Design review of a minibinder for a gamma-butyrobetaine hydroxylase-like N-terminal domain

The target is a bacterial protein containing a gamma-butyrobetaine hydroxylase-like N-terminal domain. The site lies across its strands and nearby loops, where hydrophobic side chains sit among several glutamates.

Target sequence: MTMSNNLFIKEFETMNDFILVSFSDETESIIPLEILRKKCPCADCSGEVDALGNLYKGPTKKLNDSSFQINGIQPVGYYGLRPFWKDGHSTGIFTIELLKELSE

Starting binder, 91 residues: GLSEAELERIARELIREIDRLMRRFRRLLRSGEMNEELEREIKQEFREIFDKIMRAFAGYRKSEAFRLVIRYFRRNFRLFKRLMAEYKAQQ

Predicted starting complex, target first:
Amino acid sequence: MTMSNNLFIKEFETMNDFILVSFSDETESIIPLEILRKKCPCADCSGEVDALGNLYKGPTKKLNDSSFQINGIQPVGYYGLRPFWKDGHSTGIFTIELLKELSE
Amino acid sequence: GLSEAELERIARELIREIDRLMRRFRRLLRSGEMNEELEREIKQEFREIFDKIMRAFAGYRKSEAFRLVIRYFRRNFRLFKRLMAEYKAQQ
């Protein structure tokens, strides 16, 4: 039976200051929204590493209260979530691996 | 630290709080007394119970007891939202 190797996001929702995610392997992730925003994987938030190992990071923007509030969340295929934050930030895609890593 | 037996006891107490809230909610639905203010109050009670769960299981969120209570909470909150949508469609 190979269905256990077919890992995908089943459900997700926000509650208070957390996002709650269920996966097809019967596990769940519960992540504070503050952590989700601070660990956003997009180039603007985390920077990029060039071929020589140097980190390149664009201008840093100051986060405010709206940076940690969710307007919506868009599924990306079956493997990721794209938050739309109240401050307009929406460029990060959180894969299942990252969502599991960030879980409390 | 808390033992597994203590975690299970805490989970049962929180499950009872969820059950009590859902019984009140269902009674309001059957009686036709539900309204927007009561819906907001029940939503707030769900938020308070969620905070209790998270506080009670700080440091123990890998435990089976935590997983059981949070799944029970999520199931009941989704049920609450569905039943409210159905109730509003009948109004």

All structures here are computed, and every statement about binding is a prediction drawn from the modelled interface, not a measurement.

At the start, the binder's second helix lies against target Met15, Asn16, Phe18 and Leu20. Its third helix meets target Met15, Leu20, Ser22, Ile30 and the neighbouring glutamates, while the connecting loop reaches target Glu104. Each trial makes substitutions in the parent sequence, meaning the best binder so far, and is compared with it.

Trial 1 makes Arg47→Tyr + Asp51→Tyr + Arg61→Glu, and predicted binding is sharply reduced. In the parent sequence, Arg47 and Asp51 hydrogen-bond to target Asn16, and Arg61 forms a salt bridge with target Glu104. The variant cannot be placed reliably on the target, so its contacts are unknown, although charge repulsion at position 61 is a plausible contributor.

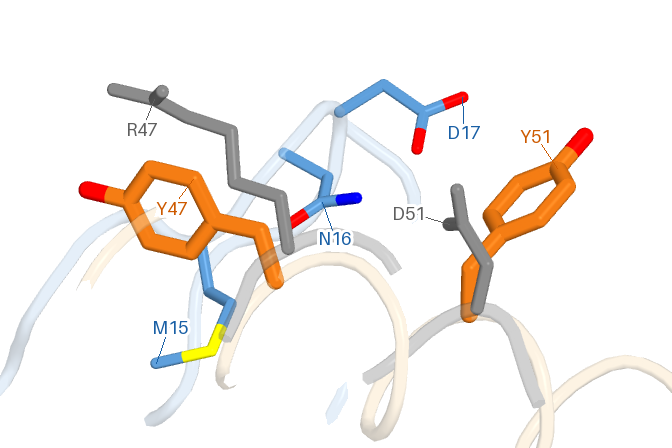
Arg47→Tyr + Asp51→Tyr, with old side chains in gray, new ones in orange, and target Met15, Asn16 and Asp17 in blue. Here and below, any dashes link polar atoms that lie close in one sampled model; the text counts only contacts that most of the models share.

Trial 2 makes Arg47→Val + Arg74→Leu, and predicted binding is improved. Val47 rests on target Met15 instead of Asn16. Leu74 keeps the contact with target Leu20 but gives up arginine's salt bridges to Glu13 and Glu28 and its hydrogen bond to Ser22, which binder Arg78 now supplies. Leucine may suit the nonpolar surface of target Leu20 while leaving nearby polar groups to Arg78, though the two substitutions are not separated. Both enter the parent sequence.

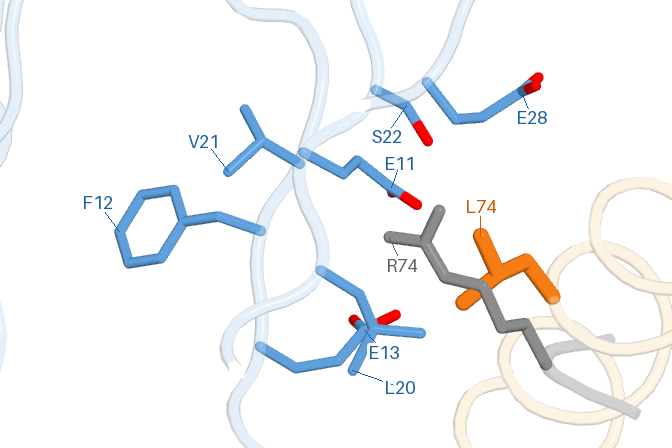
Arg74→Leu beside target Glu13, Leu20, Ser22 and Glu28.

With Phe46→Ile + Arg71→Phe + Arg82→Lys in trial 3, predicted affinity is lower. Binder positions 46 and 82 have little contact before or after. Arg71, however, hydrogen-bonds to the backbone of target Glu26 and pairs with Glu28, which phenylalanine only grazes. The links from binder Asp51 to target Asn16 and binder Arg78 to target Glu13 also go. These polar losses seem to outweigh gains that include a bridge from binder Lys81 to target Glu11.

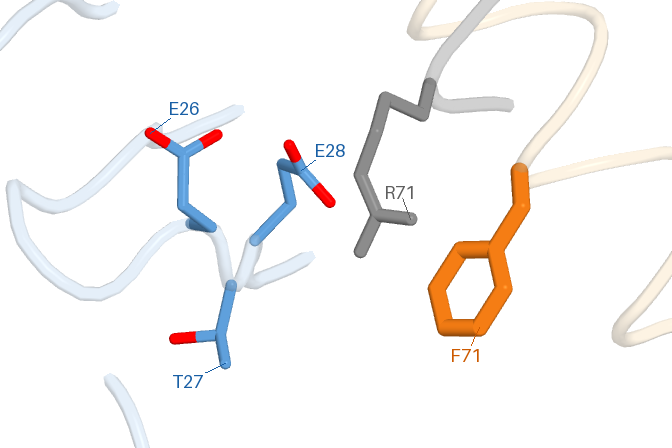
Arg71→Phe with target Glu26, Thr27 and Glu28.

Trial 4 combines Lys43→Arg + Val47→Arg + Glu48→Asp, and the modelled interaction gets stronger. The restored Arg47 touches target Met15, as valine does, but also lies against Asn16 and makes a backbone hydrogen bond with it. Binder positions 43 and 48 have no lasting target contact in either form. Arg47 offers the most visible explanation, but indirect effects of the other two cannot be excluded. All three are carried forward.

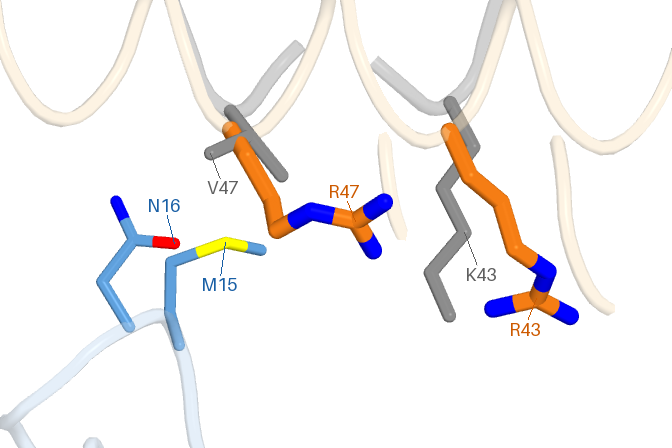
Val47→Arg + Lys43→Arg, shown with target Met15 and Asn16.

In trial 5, Phe66→Trp + Arg78→Tyr reduces predicted binding. Tryptophan preserves the contact with target Ile30. Tyrosine still lies against target Glu11, but lacks arginine's salt bridges to Glu11 and Glu13 and its hydrogen bond to Ser22. Removing a positive charge from this acidic patch is the likelier cost, even though binder Arg43 picks up target Glu13.

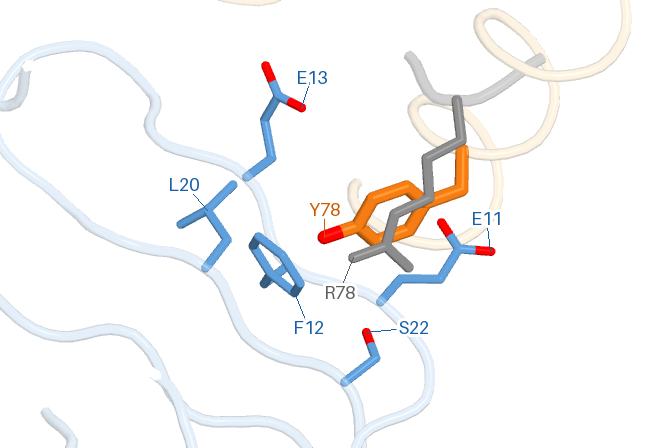
Arg78→Tyr near target Glu11, Glu13 and Ser22.

Trial 6 tests Arg47→Tyr + Lys81→Tyr, and predicted affinity is much lower. Tyr47 retains target Met15 but loses both the packing and the hydrogen bond at Asn16. Binder Lys81 bridges to target Glu13 in the parent sequence, whereas Tyr81 finds no stable partner. Each substitution removes a polar link, so either or both could be responsible.

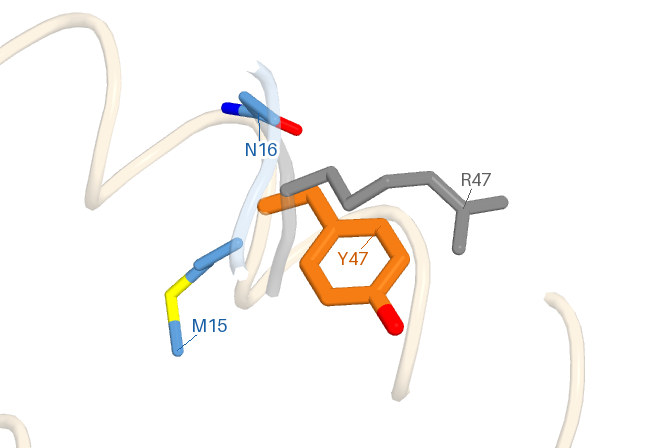
Arg47→Tyr next to target Met15 and Asn16.

The substitutions in trial 7 are Arg43→Ile + Asp48→Glu + Leu74→Trp, and the modelled interaction gets weaker. Of these positions, only 74 contacts the target consistently, and tryptophan extends its reach from Leu20 to Glu11 and Phe12. Meanwhile binder Arg78 loses target Glu13 and Ser22, and binder Arg47 leaves target Met15. The large ring may compete for space with Arg78, one helical turn away.

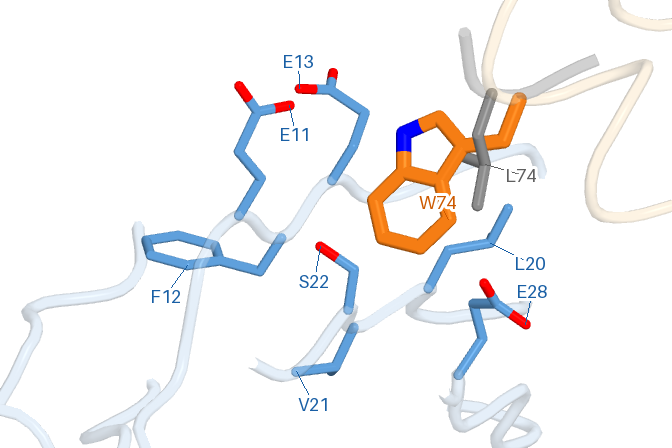
Leu74→Trp with target Glu11, Phe12 and Leu20.

Trial 8 introduces Glu17→Leu + Leu74→Arg + Tyr87→Phe, and predicted binding is greatly reduced. Binder positions 17 and 87 stay clear of the target. Arg74 recovers its bonds to target Glu13, Glu28 and Ser22 and adds one to the Leu20 backbone. Yet binder Arg78 loses its bridge to target Glu13, and binder Arg47 and Arg61 lose some packing. The two arginines at 74 and 78 may be competing for one acidic partner.

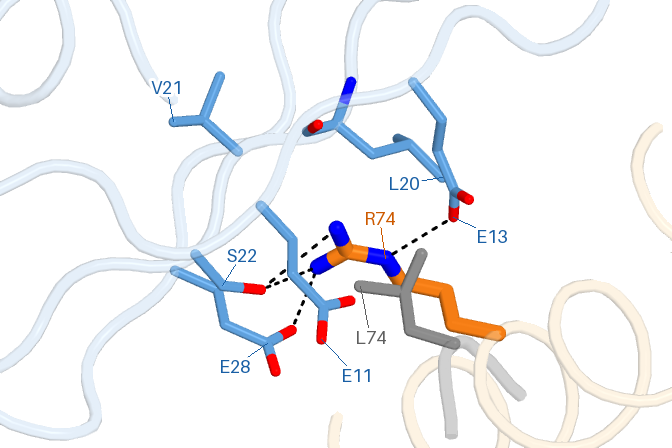
Leu74→Arg among target Glu13, Leu20, Ser22 and Glu28.

For Lys62→Arg + Leu74→Trp, in trial 9, predicted affinity is lower. The loop substitution removes only faint contacts with target Ser103 and Glu104. Trp74 spreads beyond target Leu20 onto Glu11, Phe12, Glu13 and Glu28, while binder Arg78 again lets go of target Glu13 and Ser22. The wider packing apparently does not repay those losses here.

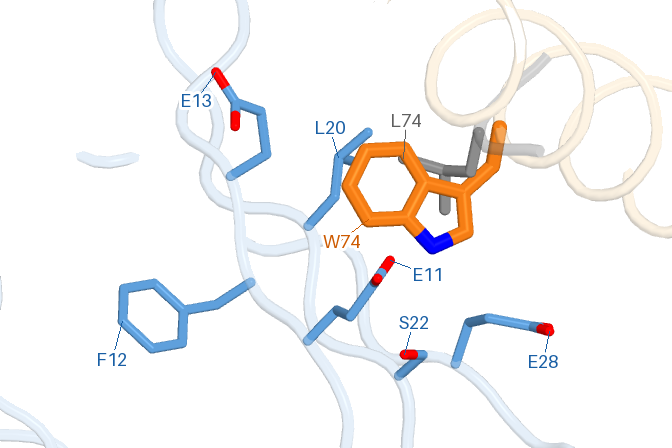
Leu74→Trp against target Glu11, Phe12, Glu13, Leu20 and Glu28.

Trial 10 makes Phe50→Leu + Arg61→Asn + Phe66→Met, and the modelled interaction gets much weaker. Leu50 holds target Met15 and Leu20 but no longer reaches Phe18. Asn61 touches target Glu104 without a salt bridge, and Met66 only brushes target Ile30. Binder Arg78 also loses target Glu13. With two aromatic rings and a charge removed together, the loss cannot be assigned to one position.

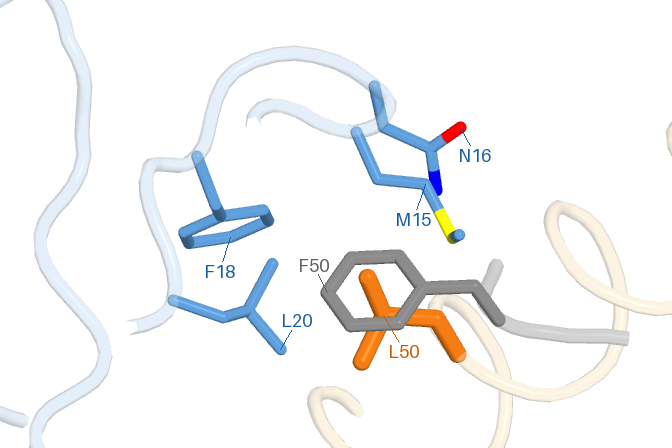
Phe50→Leu beside target Met15, Phe18 and Leu20.

In trial 11, Asn35→Ser + Leu74→Arg greatly reduces predicted binding. Arg74 again bonds to target Glu13, Glu28 and Ser22, while binder Arg78 loses Glu13 and Ser22. Binder position 35 sits in a loop with no persistent target contact, making this the clearest evidence against arginine at 74. Its extra bonds seem to come partly at a neighbour's expense, and placing a charge against target Leu20 may carry a cost in shedding water.

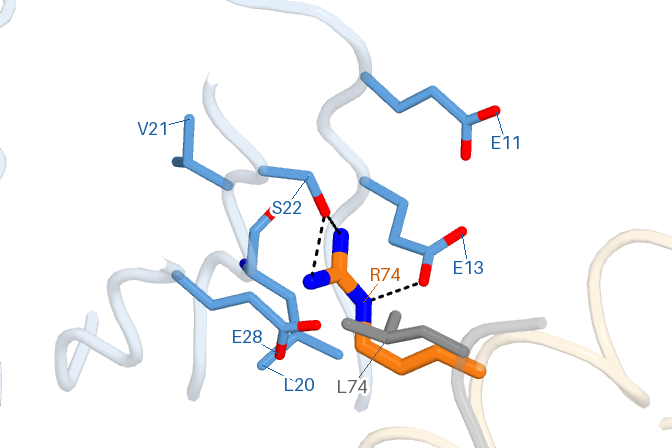
Leu74→Arg with target Glu11, Glu13, Leu20, Ser22 and Glu28.

Trial 12 pairs Arg61→Tyr + Arg71→Glu, and predicted affinity is far lower. Tyr61 stays against target Glu104 but cannot form the salt bridge. Arg71 in the parent sequence bridges to target Glu26 and Glu28, whereas Glu71 puts a negative charge close to Glu28. Lost attraction at both positions, with added repulsion at one, is a reasonable explanation.

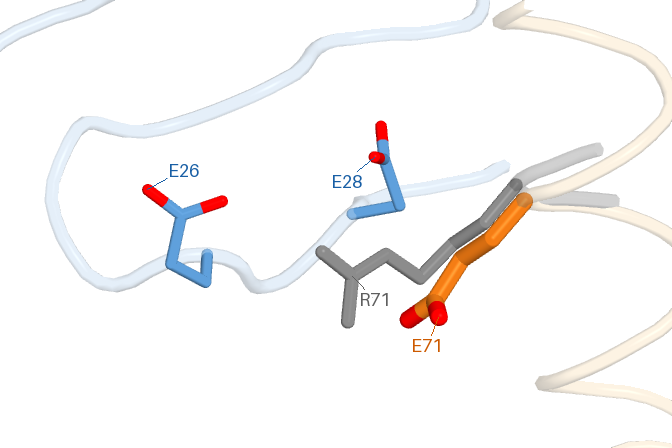
Arg71→Glu facing target Glu26 and Glu28.

With Arg47→Ile + Lys62→Tyr + Arg78→Leu in trial 13, the modelled interaction weakens greatly. Ile47 keeps target Met15 but not Asn16, and Tyr62 loses a marginal contact with the target's end. Leu78 touches target Glu11 without any of arginine's bonds to Glu11, Glu13 or Ser22. Binder Arg43 gains a bridge to target Glu13, but nonpolar contact alone appears insufficient at 47, 78 or both.

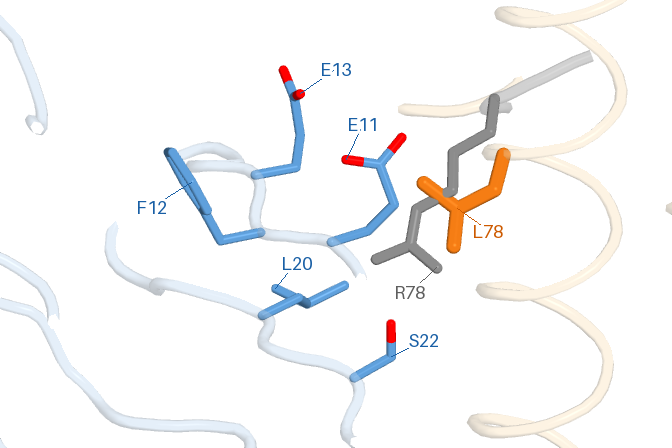
Arg78→Leu near target Glu11, Glu13 and Ser22.

Trial 14 applies Arg61→Gly + Arg67→Lys + Leu74→Arg, and predicted binding is strongly reduced. Gly61 gives up the bridge to target Glu104, and Lys67 loses a glancing contact with target Glu28. Arg74 once more bonds to target Glu13 and Ser22 as binder Arg78 loses them. This fits the earlier pattern, although the loop substitution may add its own cost.

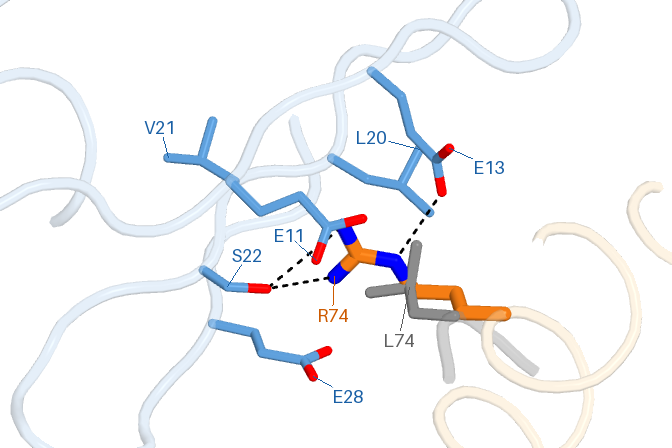
Leu74→Arg alongside target Glu13, Leu20, Ser22 and Glu28.

In trial 15, Phe66→Leu + Leu74→Trp + Leu79→Glu leaves predicted binding essentially unchanged. Leu66 loses target Ile30, and binder position 79 remains out of contact. Trp74 covers a broad target patch, now including Val21 and Ser22, while binder Arg78 loses target Glu13 and Ser22. Binder Arg67 gains a hydrogen bond to the backbone of target Glu28, but binder Asp51 approaches the like-charged target Asp17. Gains and losses may cancel, and the parent sequence is retained.

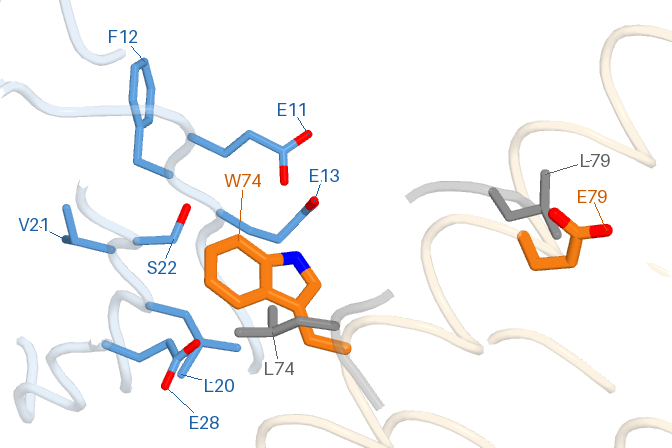
Leu74→Trp + Leu79→Glu with target Phe12, Leu20, Val21 and Ser22.

Trial 16 makes Asp48→Glu + Ala56→Gly + Leu74→Trp, and predicted affinity is much lower. Trp74 meets target Glu11, Phe12, Glu13 and Ser22 as well as Leu20, and binder Arg78 loses its Glu13 bridge. The other two positions do not engage the target, so contacts do not explain the size of the drop. Glycine, a poor helix former, might destabilize the binder's second helix.

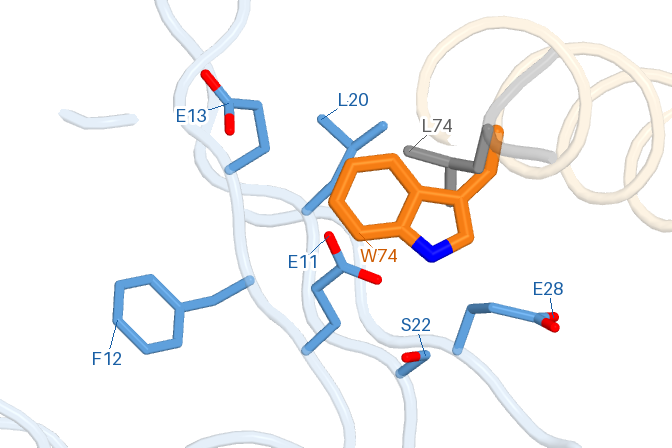
Leu74→Trp beside target Glu11, Phe12, Glu13, Leu20 and Ser22.

For Phe66→Gly + Arg78→Ala, in trial 17, the modelled interaction gets far weaker. Gly66 has no side chain to cover target Ile30, and Ala78 scarcely reaches target Glu11, losing all of arginine's polar bonds. Binder Phe73 and Leu74 gain contacts with target Leu20 and Ser22 respectively, apparently too little to replace two large side chains.

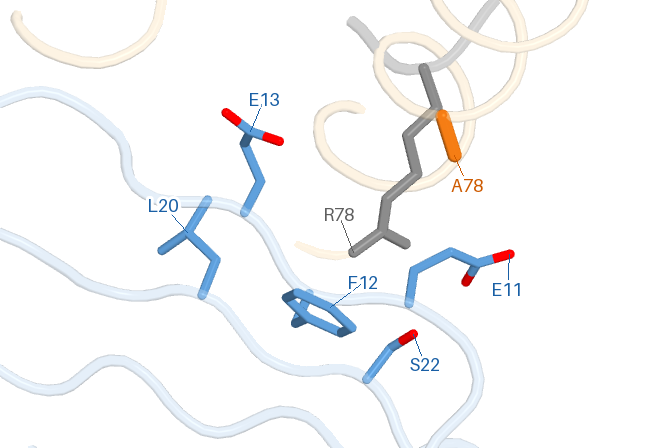
Arg78→Ala with target Glu11, Glu13 and Ser22.

Trial 18 combines Arg71→Gly + Phe73→Met + Arg78→Lys, and predicted binding is sharply reduced. Gly71 loses the bridges to target Glu26 and Glu28, while Met73 preserves the contact with target Met15. Lys78 touches target Glu11 but reproduces neither arginine's salt bridges nor its bond to Ser22. This suggests that arginine's reach and branched tip matter beyond its charge, though the other substitutions may share the cost.

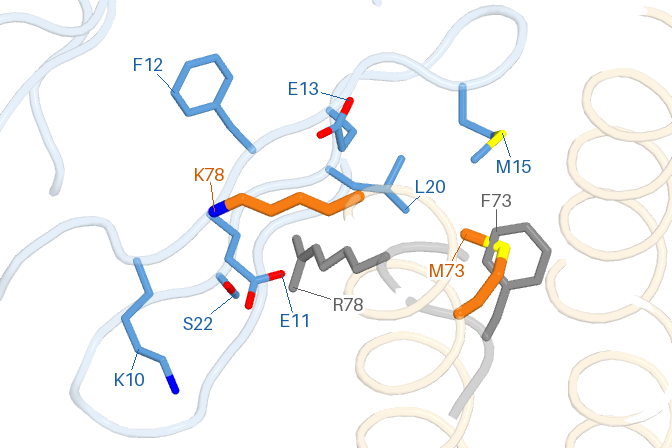
Arg78→Lys + Phe73→Met near target Glu11, Glu13, Met15 and Ser22.

The best design overall is the one from trial 4, whose predicted affinity is far higher than that of the starting binder and whose interface is modelled with confidence. It differs from the start by Lys43→Arg + Glu48→Asp + Arg74→Leu, since position 47 has returned to arginine.

Final binder: GLSEAELERIARELIREIDRLMRRFRRLLRSGEMNEELEREIRQEFRDIFDKIMRAFAGYRKSEAFRLVIRYFLRNFRLFKRLMAEYKAQQ

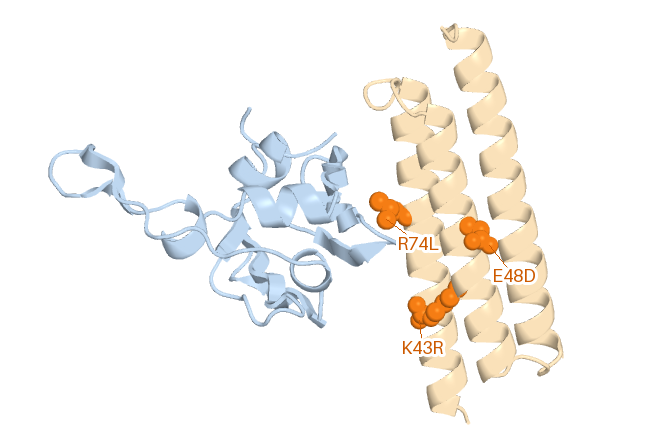
The final complex, with the target in pale blue, the binder in pale orange and side chains that differ from the start as orange spheres.

The predictions favor a binder with a nonpolar centre and a mostly positive rim. In the centre, binder Phe50 spans target Met15, Phe18 and Leu20. Binder Met54 covers target Phe18, binder Phe73 and Phe77 cover target Met15, and binder Phe66 and Ile70 cover target Ile30. Over target Leu20, leucine is the favored residue among those tried at binder position 74. Every return to arginine there accompanies a large predicted loss, and tryptophan variants at best match the parent sequence despite their wider contact.

Around the rim, the predictions favor binder Arg47 and Asp51 at target Asn16, Arg61 at target Glu104, Arg71 at target Glu26 and Glu28, Arg78 at target Glu11, Glu13 and Ser22, and Lys81 at target Glu13. These preferences are inferred from grouped substitutions. They argue against neutralizing or reversing the rim's positive charges, and against placing a bulky or charged side chain at 74 that takes Arg78's partners.